Interviewer: What is the target?

Designer: It is the TATA-box-binding protein of a Euryarchaeota archaeon, possibly just one domain of it. The binder is a nanobody.

Interviewer: Here are the starting sequences, numbered sequentially along each chain rather than by an antibody scheme.

Target: MSDEGLKSENGEMLAEFSLGKAVLLELANERFNDINLDNNINALRIDAKRHECRIILFSNGKGIVLGQKSRKVIELAVSYWKNLLEKEGTLA

Starting nanobody: QVQLVESGGGLVQPGGSLRLSCAASGFIFSLGLMNWYRQVPGQGLEWVTSILPDGATYYADSVKGRFTVSRDNPKSTVSLQMNSLKPEDTGVYYCMAYDLGKELQEHWGQGTQVTVSS

Here is the predicted structure of the unmutated complex.
Amino acid sequence: MSDEGLKSENGEMLAEFSLGKAVLLELANERFNDINLDNNINALRIDAKRHECRIILFSNGKGIVLGQKSRKVIELAVSYWKNLLEKEGTLA
Amino acid sequence: QVQLVESGGGLVQPGGSLRLSCAASGFIFSLGLMNWYRQVPGQGLEWVTSILPDGATYYADSVKGRFTVSRDNPKSTVSLQMNSLKPEDTGVYYCMAYDLGKELQEHWGQGTQVTVSS
């Protein structure tokens, strides 16, 4: 996971990451209530309520996390969603 | 070629206000996730705020309530209204765009200086 260069000294962070796998966007949109496919950008918008953040995830597995203050929680959120997406067969 | 050009920086006393502007060209602006970053003396590059294509905004805790980011898609501009400025807000402010239509390709401006001093 890469979180290069996007840290706020005093709070919320904008963090980049890569799952290292492609994402089947239409299938993920079908399988998860917290996921919405945004056709304008060809990416998933994920409401990551468990980790109090939002994720934008592209078909090549790159994404960003917004709204979270803790680097550790961001890492947990990405790992959590990677595992869920993989379990449902939505990663290639 | 993509260009981001910041303007509106300057010298202001503590408690004052400034409005920064970023003019963008060379990509589909309505697909840009627009960001402001700052380089504060003695510190690294710091994320300040983001505004998504749909208008949703996010702020660093240090500026929340004092700064307001906005965008004007027809004019391809993003603005940062900075109120109640403090000496610790001094720095070079950079506009940055993630091109969501090109899987987060990054584009950076050259920066504009903001100095808050009595």

Where is the site?

Designer: It spans target strands carrying the hydrophobic L14, I56, F58, I64 and L66, along with the charged E16, R45 and R54. Neighbouring loops add I41, S59, N60 and K69. All the structures and binding outcomes we discuss are computer predictions, not measurements.

Interviewer: Each step modifies the baseline, meaning the best design so far. What does L104V do, in the binder's CDR3?

Designer: It is predicted to impair binding. L104 rests against the target's F58, G63 and I64, while the valine variant has no reliable placement. Valine is also hydrophobic but shorter, so reach may matter here.

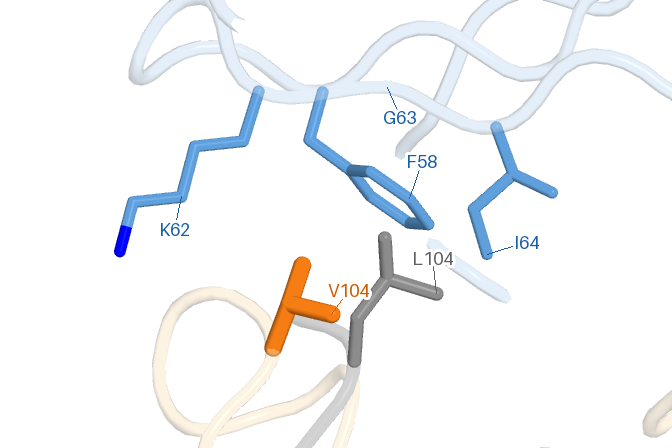
L104V near target F58, K62, G63 and I64, with the old side chain gray, the new one orange and target residues blue. The close-ups each come from a single predicted structure, whose polar contacts are dashed; a bond that most other predictions lack is treated as absent in the text.

Interviewer: And E103Q, next door?

Designer: This substitution is predicted to improve binding, and it becomes the baseline. E103 lies against the target's F58 and N60 and hydrogen-bonds to N60. Glutamine keeps all that and adds a hydrogen bond to S59, plausibly because its amide can donate as well as accept. That comes despite some lost framework contacts, including the salt bridge from binder K64 to target E12.

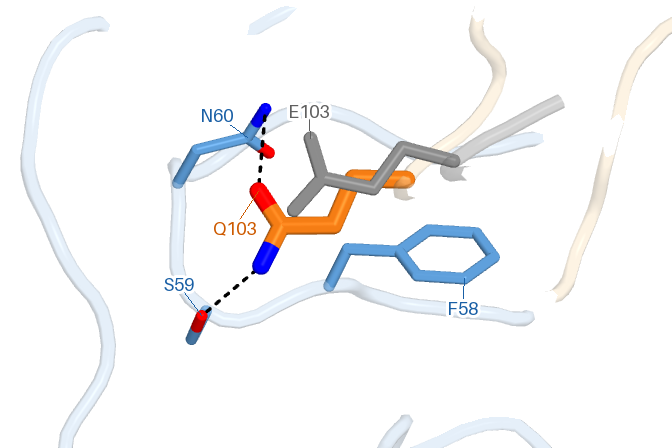
E103Q beside target F58, S59 and N60.

Interviewer: What about Q103L?

Designer: Leucine is predicted to impair binding, and the model cannot settle on a complex. Its side chain cannot make glutamine's hydrogen bonds to target S59 and N60, which may explain the loss.

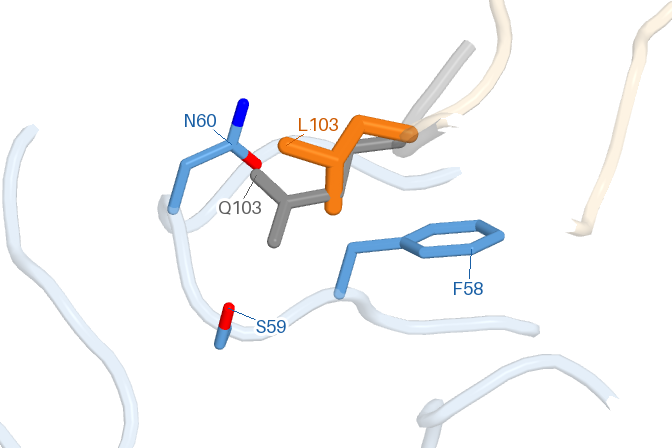
Q103L with the target's F58, S59 and N60.

Interviewer: How does L52Y fare, in CDR2?

Designer: The prediction is that it impairs binding. L52 makes a hydrophobic contact with target L66. A tyrosine ring may be too bulky there, though the variant's position is too uncertain to show a clash.

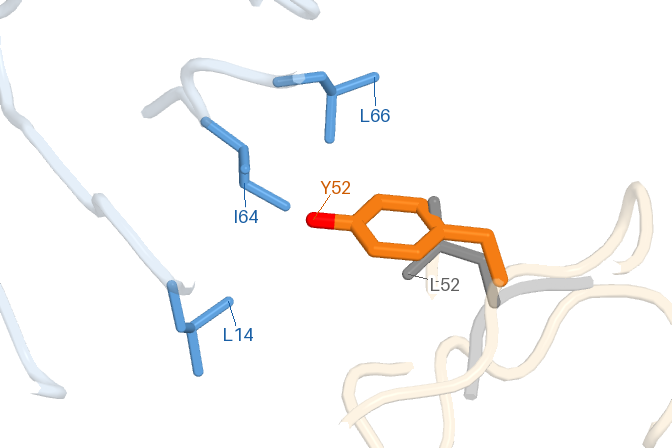
L52Y near target L14, I64 and L66.

Interviewer: What happens with L104D?

Designer: It is predicted to impair binding severely. In this baseline, L104 touches the target's F58, K62, G63 and I64. No dependable complex emerges with aspartate, probably because a short, charged group is costly to bury on that largely nonpolar surface.

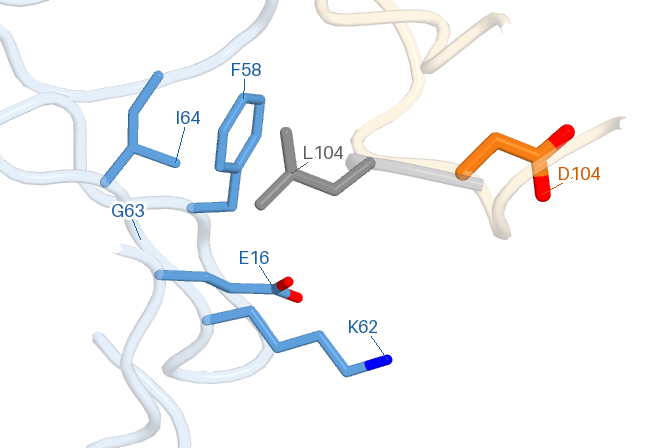
L104D, overlaid on the baseline pose, with target F58, K62, G63 and I64.

Interviewer: And Q103R?

Designer: Arginine is predicted to impair binding. It still hydrogen-bonds to target S59 and touches N60, but loses the bond to N60 and the contact with F58 as the nanobody shifts. It seems too long to sit as glutamine does.

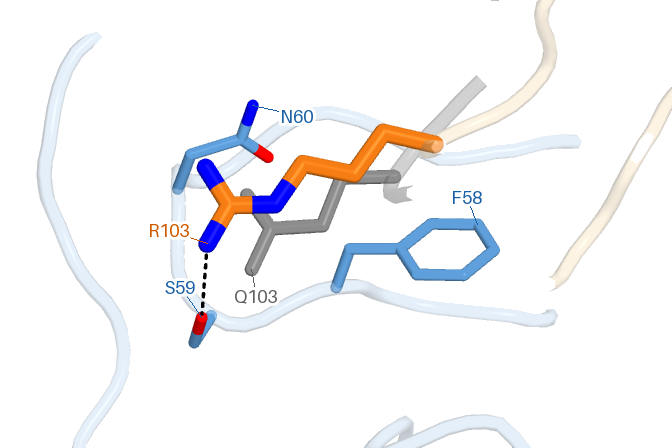
Q103R alongside target F58, S59 and N60.

Interviewer: What does Y58V do, in CDR2?

Designer: It is predicted to impair binding greatly. The binder's Y58 now lies against target L14 and L66, and the valine variant finds no clear fit. A small, branched side chain presumably cannot cover what the ring covers.

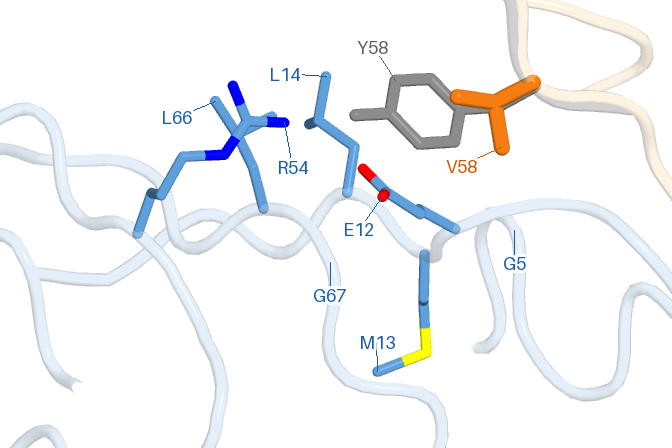
Y58V, overlaid on the baseline pose, near target M13, L14 and L66.

Interviewer: And Y58L together with L100F?

Designer: The pair is predicted to impair binding sharply, leaving the placement unresolved. It removes the ring beside target L14 and L66 and enlarges CDR3's L100, which meets target I41 and F58. Either substitution could be responsible.

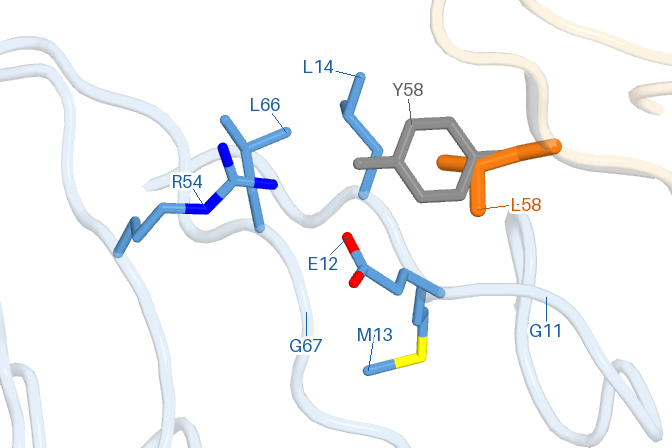
Y58L, overlaid on the baseline pose, near target L14, R54 and L66.

Interviewer: What about L31Q, in CDR1, with L104P?

Designer: Together they are predicted to impair binding heavily, with no trustworthy complex. L31 touches target I41, and glutamine is more polar. Proline removes the leucine reaching target F58 and I64 and may distort CDR3. Their effects cannot be separated.

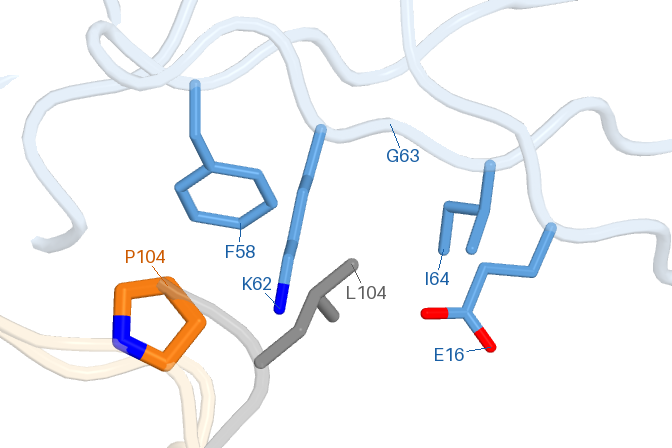
L104P, overlaid on the baseline pose, with target F58, G63 and I64.

Interviewer: How does Q103N compare?

Designer: It is predicted to impair binding by a wide margin, and its docking is uncertain. Asparagine keeps the amide but is a carbon shorter, so it may fail to reach target S59 and N60. Length appears to matter as well as chemistry.

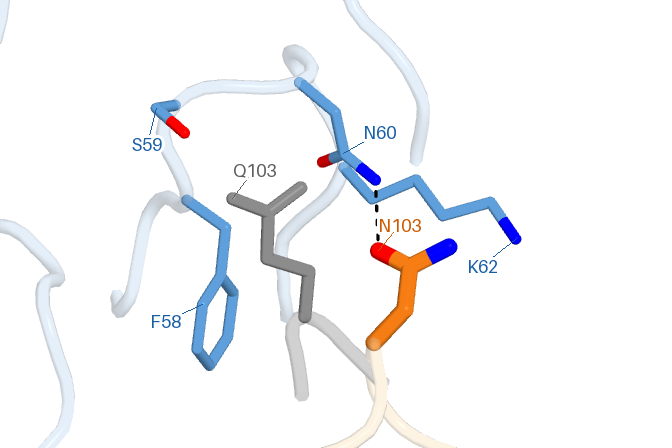
Q103N near target F58, S59, N60 and K62.

Interviewer: And Y58F?

Designer: Phenylalanine is predicted to impair binding, with no well-defined complex. It keeps a ring that could meet target L14 and L66 and lacks only the hydroxyl. The baseline shows no hydrogen bond from that group, so the contacts do not explain this result.

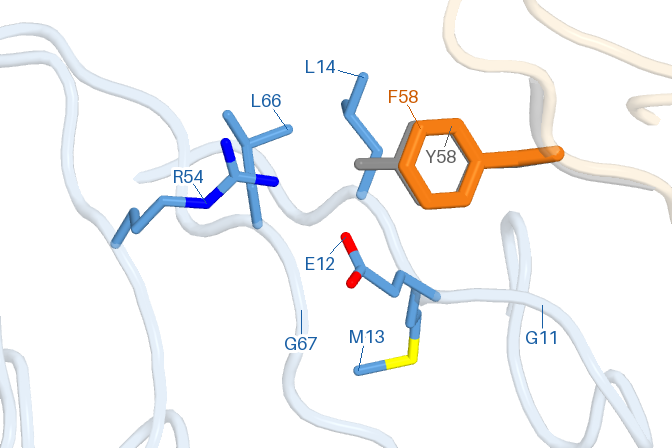
Y58F, overlaid on the baseline pose, near target M13, L14 and L66.

Interviewer: What does I28T do, in CDR1?

Designer: Predicted binding is essentially unchanged, and the baseline stays. Neither residue touches the target consistently, which fits the indifference to a more polar side chain.

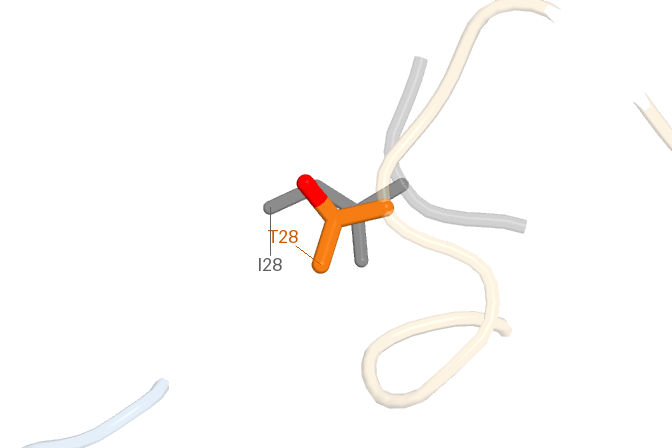
I28T, with no target residue close enough to be drawn.

Interviewer: And Y58A with G101F?

Designer: This combination is predicted to impair binding badly and gives no convincing arrangement. Alanine strips away the ring facing target L14 and L66. Phenylalanine adds bulk in CDR3, where G101 only grazes target I41. Both could contribute.

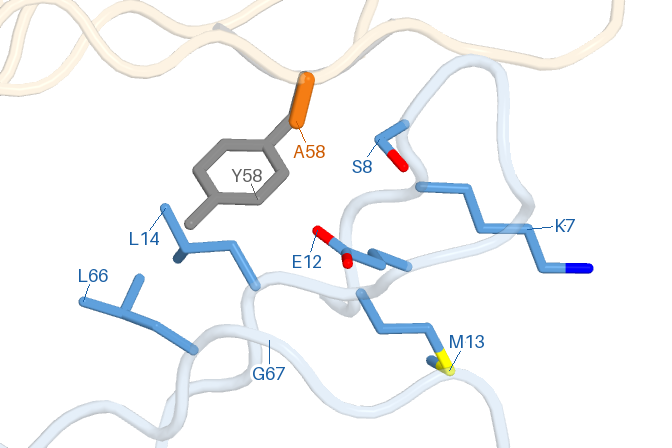
Y58A near target E12, M13, L14 and L66.

Interviewer: What about Y58R?

Designer: It is predicted to impair binding, and the nanobody's position becomes unclear. Arginine offers length and a flat end, but its charge probably suits target L14 and L66 less well than tyrosine's ring does.

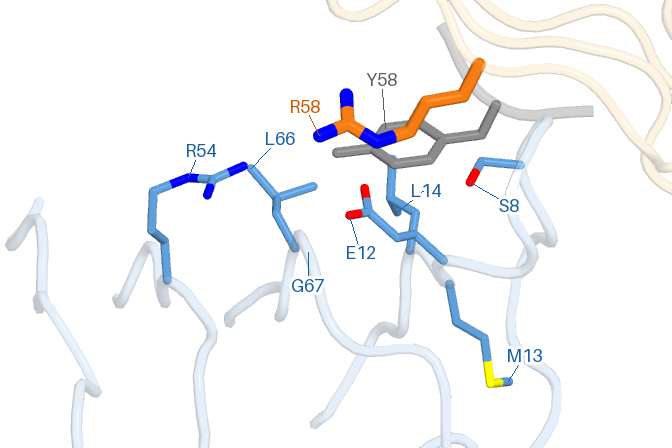
Y58R with target L14, R54 and L66.

Interviewer: And Y58R combined with L31E?

Designer: That is predicted to impair binding drastically, again without a settled complex. Y58R alone costs less, which suggests that L31E adds a penalty, perhaps by putting a charge against the target's hydrophobic I41.

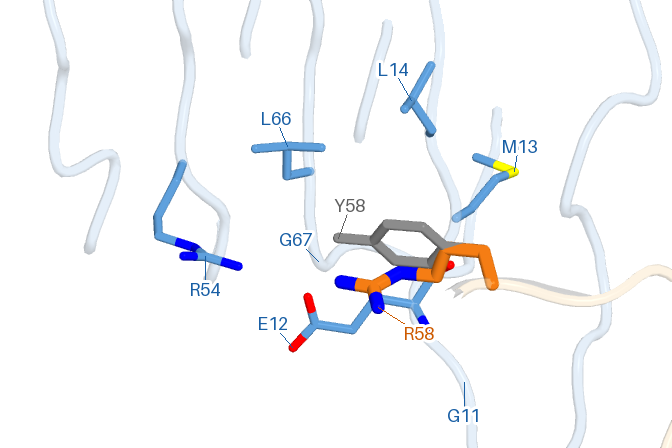
Y58R, overlaid on the baseline pose, near target L14, R54 and L66.

Interviewer: What does E106K do, in CDR3?

Designer: It is predicted to improve binding greatly, and it becomes the baseline. E106 sits close to the target's E16, negative against negative, whereas lysine forms a salt bridge with it. Turning repulsion into attraction is the likely reason. The nanobody also shifts, bringing its Y98 onto target I64 and drawing its L100 away from target F58.

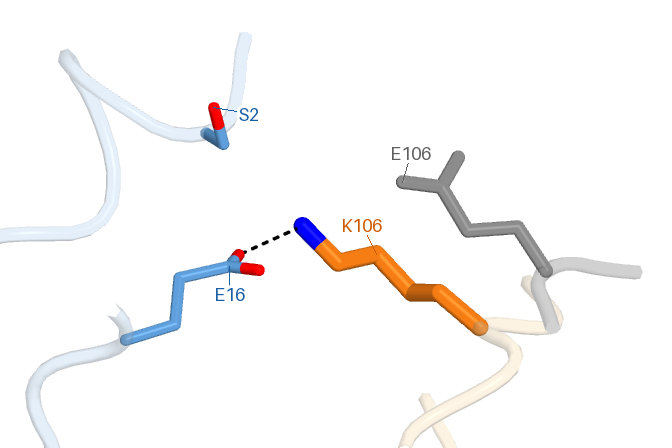
E106K with target S2 and E16.

Interviewer: And L104A?

Designer: Alanine is predicted to impair binding. It still touches target F58 but loses leucine's contacts with G63 and I64. Gains elsewhere, including a salt bridge from binder D54 to target R54, apparently do not compensate. Again, reach seems important.

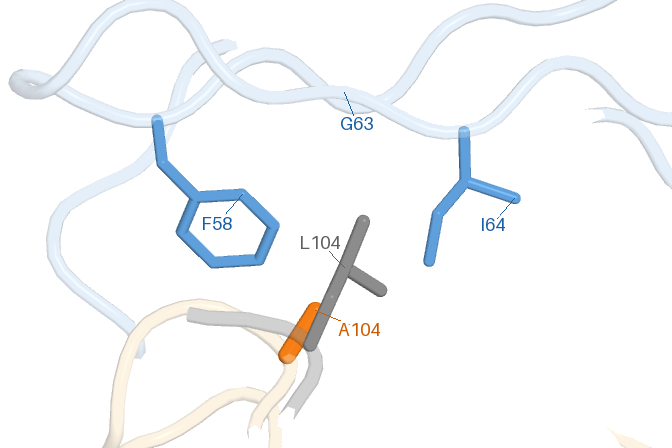
L104A beside target F58, G63 and I64.

Interviewer: What about L33I, in CDR1, with Q105E, in CDR3?

Designer: The pair is predicted to improve binding, and both are carried forward. L33 rests on target L14, while isoleucine only brushes L14, I64 and L66. Position 105 has no consistent target contact before or after. Binder L100 gains contact with target I56 and regains F58, so the benefit may be indirect, and neither substitution can take the credit alone.

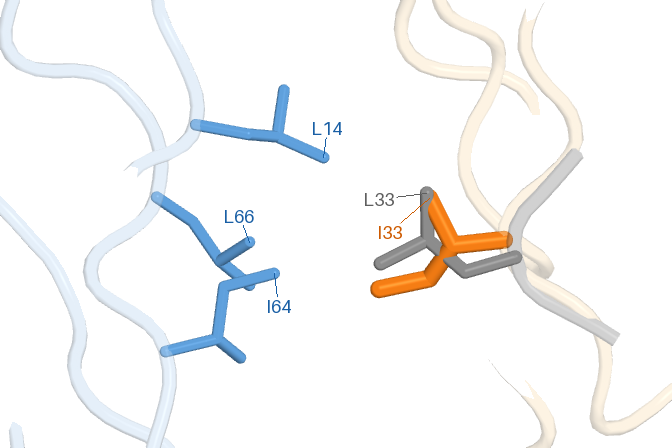
L33I near target L14, I64 and L66.

Interviewer: And I33M with L104V?

Designer: These are predicted to impair binding substantially. Methionine sits more fully against target L14 and L66, while valine keeps F58 and I64 but loses G63. The nanobody shifts, and its L31 and S50 leave target I41 and L14 respectively. L104V was unfavorable alone in an earlier baseline, but methionine's share is unknown.

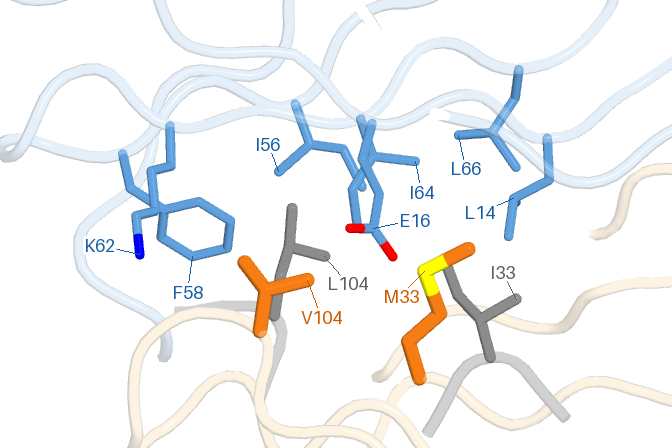
L104V and I33M with target L14, F58, I64 and L66.

Interviewer: Which design comes out best overall?

Designer: The one carrying L33I, E103Q, Q105E and E106K. Its modelled interface is well defined, and it is predicted to bind far better than the start.

Final nanobody: QVQLVESGGGLVQPGGSLRLSCAASGFIFSLGIMNWYRQVPGQGLEWVTSILPDGATYYADSVKGRFTVSRDNPKSTVSLQMNSLKPEDTGVYYCMAYDLGKQLEKHWGQGTQVTVSS

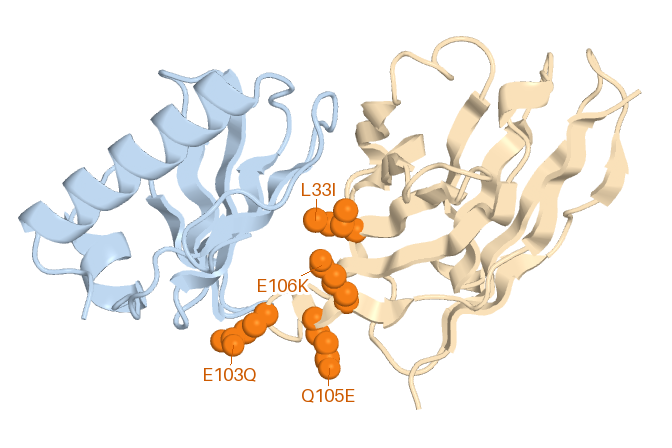
The whole final complex, with the target pale blue, the binder pale orange and side chains that differ from the start as orange spheres.

Interviewer: So what does this target want from a binder?

Designer: The predictions favor hydrophobic side chains of the proper size, bordered by well-matched polar ones. In CDR3, that means leucine at 104 reaching target F58, G63 and I64, glutamine at 103 hydrogen-bonding to target S59 and N60, and lysine at 106 pairing with target E16. In CDR2, they favor tyrosine at 58 against target M13 and L14, and leucine over tyrosine at 52, beside target L66.

The final model also places binder L31 on target I41, and binder L100 on target I41, I56 and F58, though neither is changed alone. Binder D54 and D61 add salt bridges to target R54 and K69 respectively.

The predictions argue against shortening or charging 104, replacing the tyrosine at 58, altering the length or neutral amide of 103, and facing the target's E16 with another negative charge.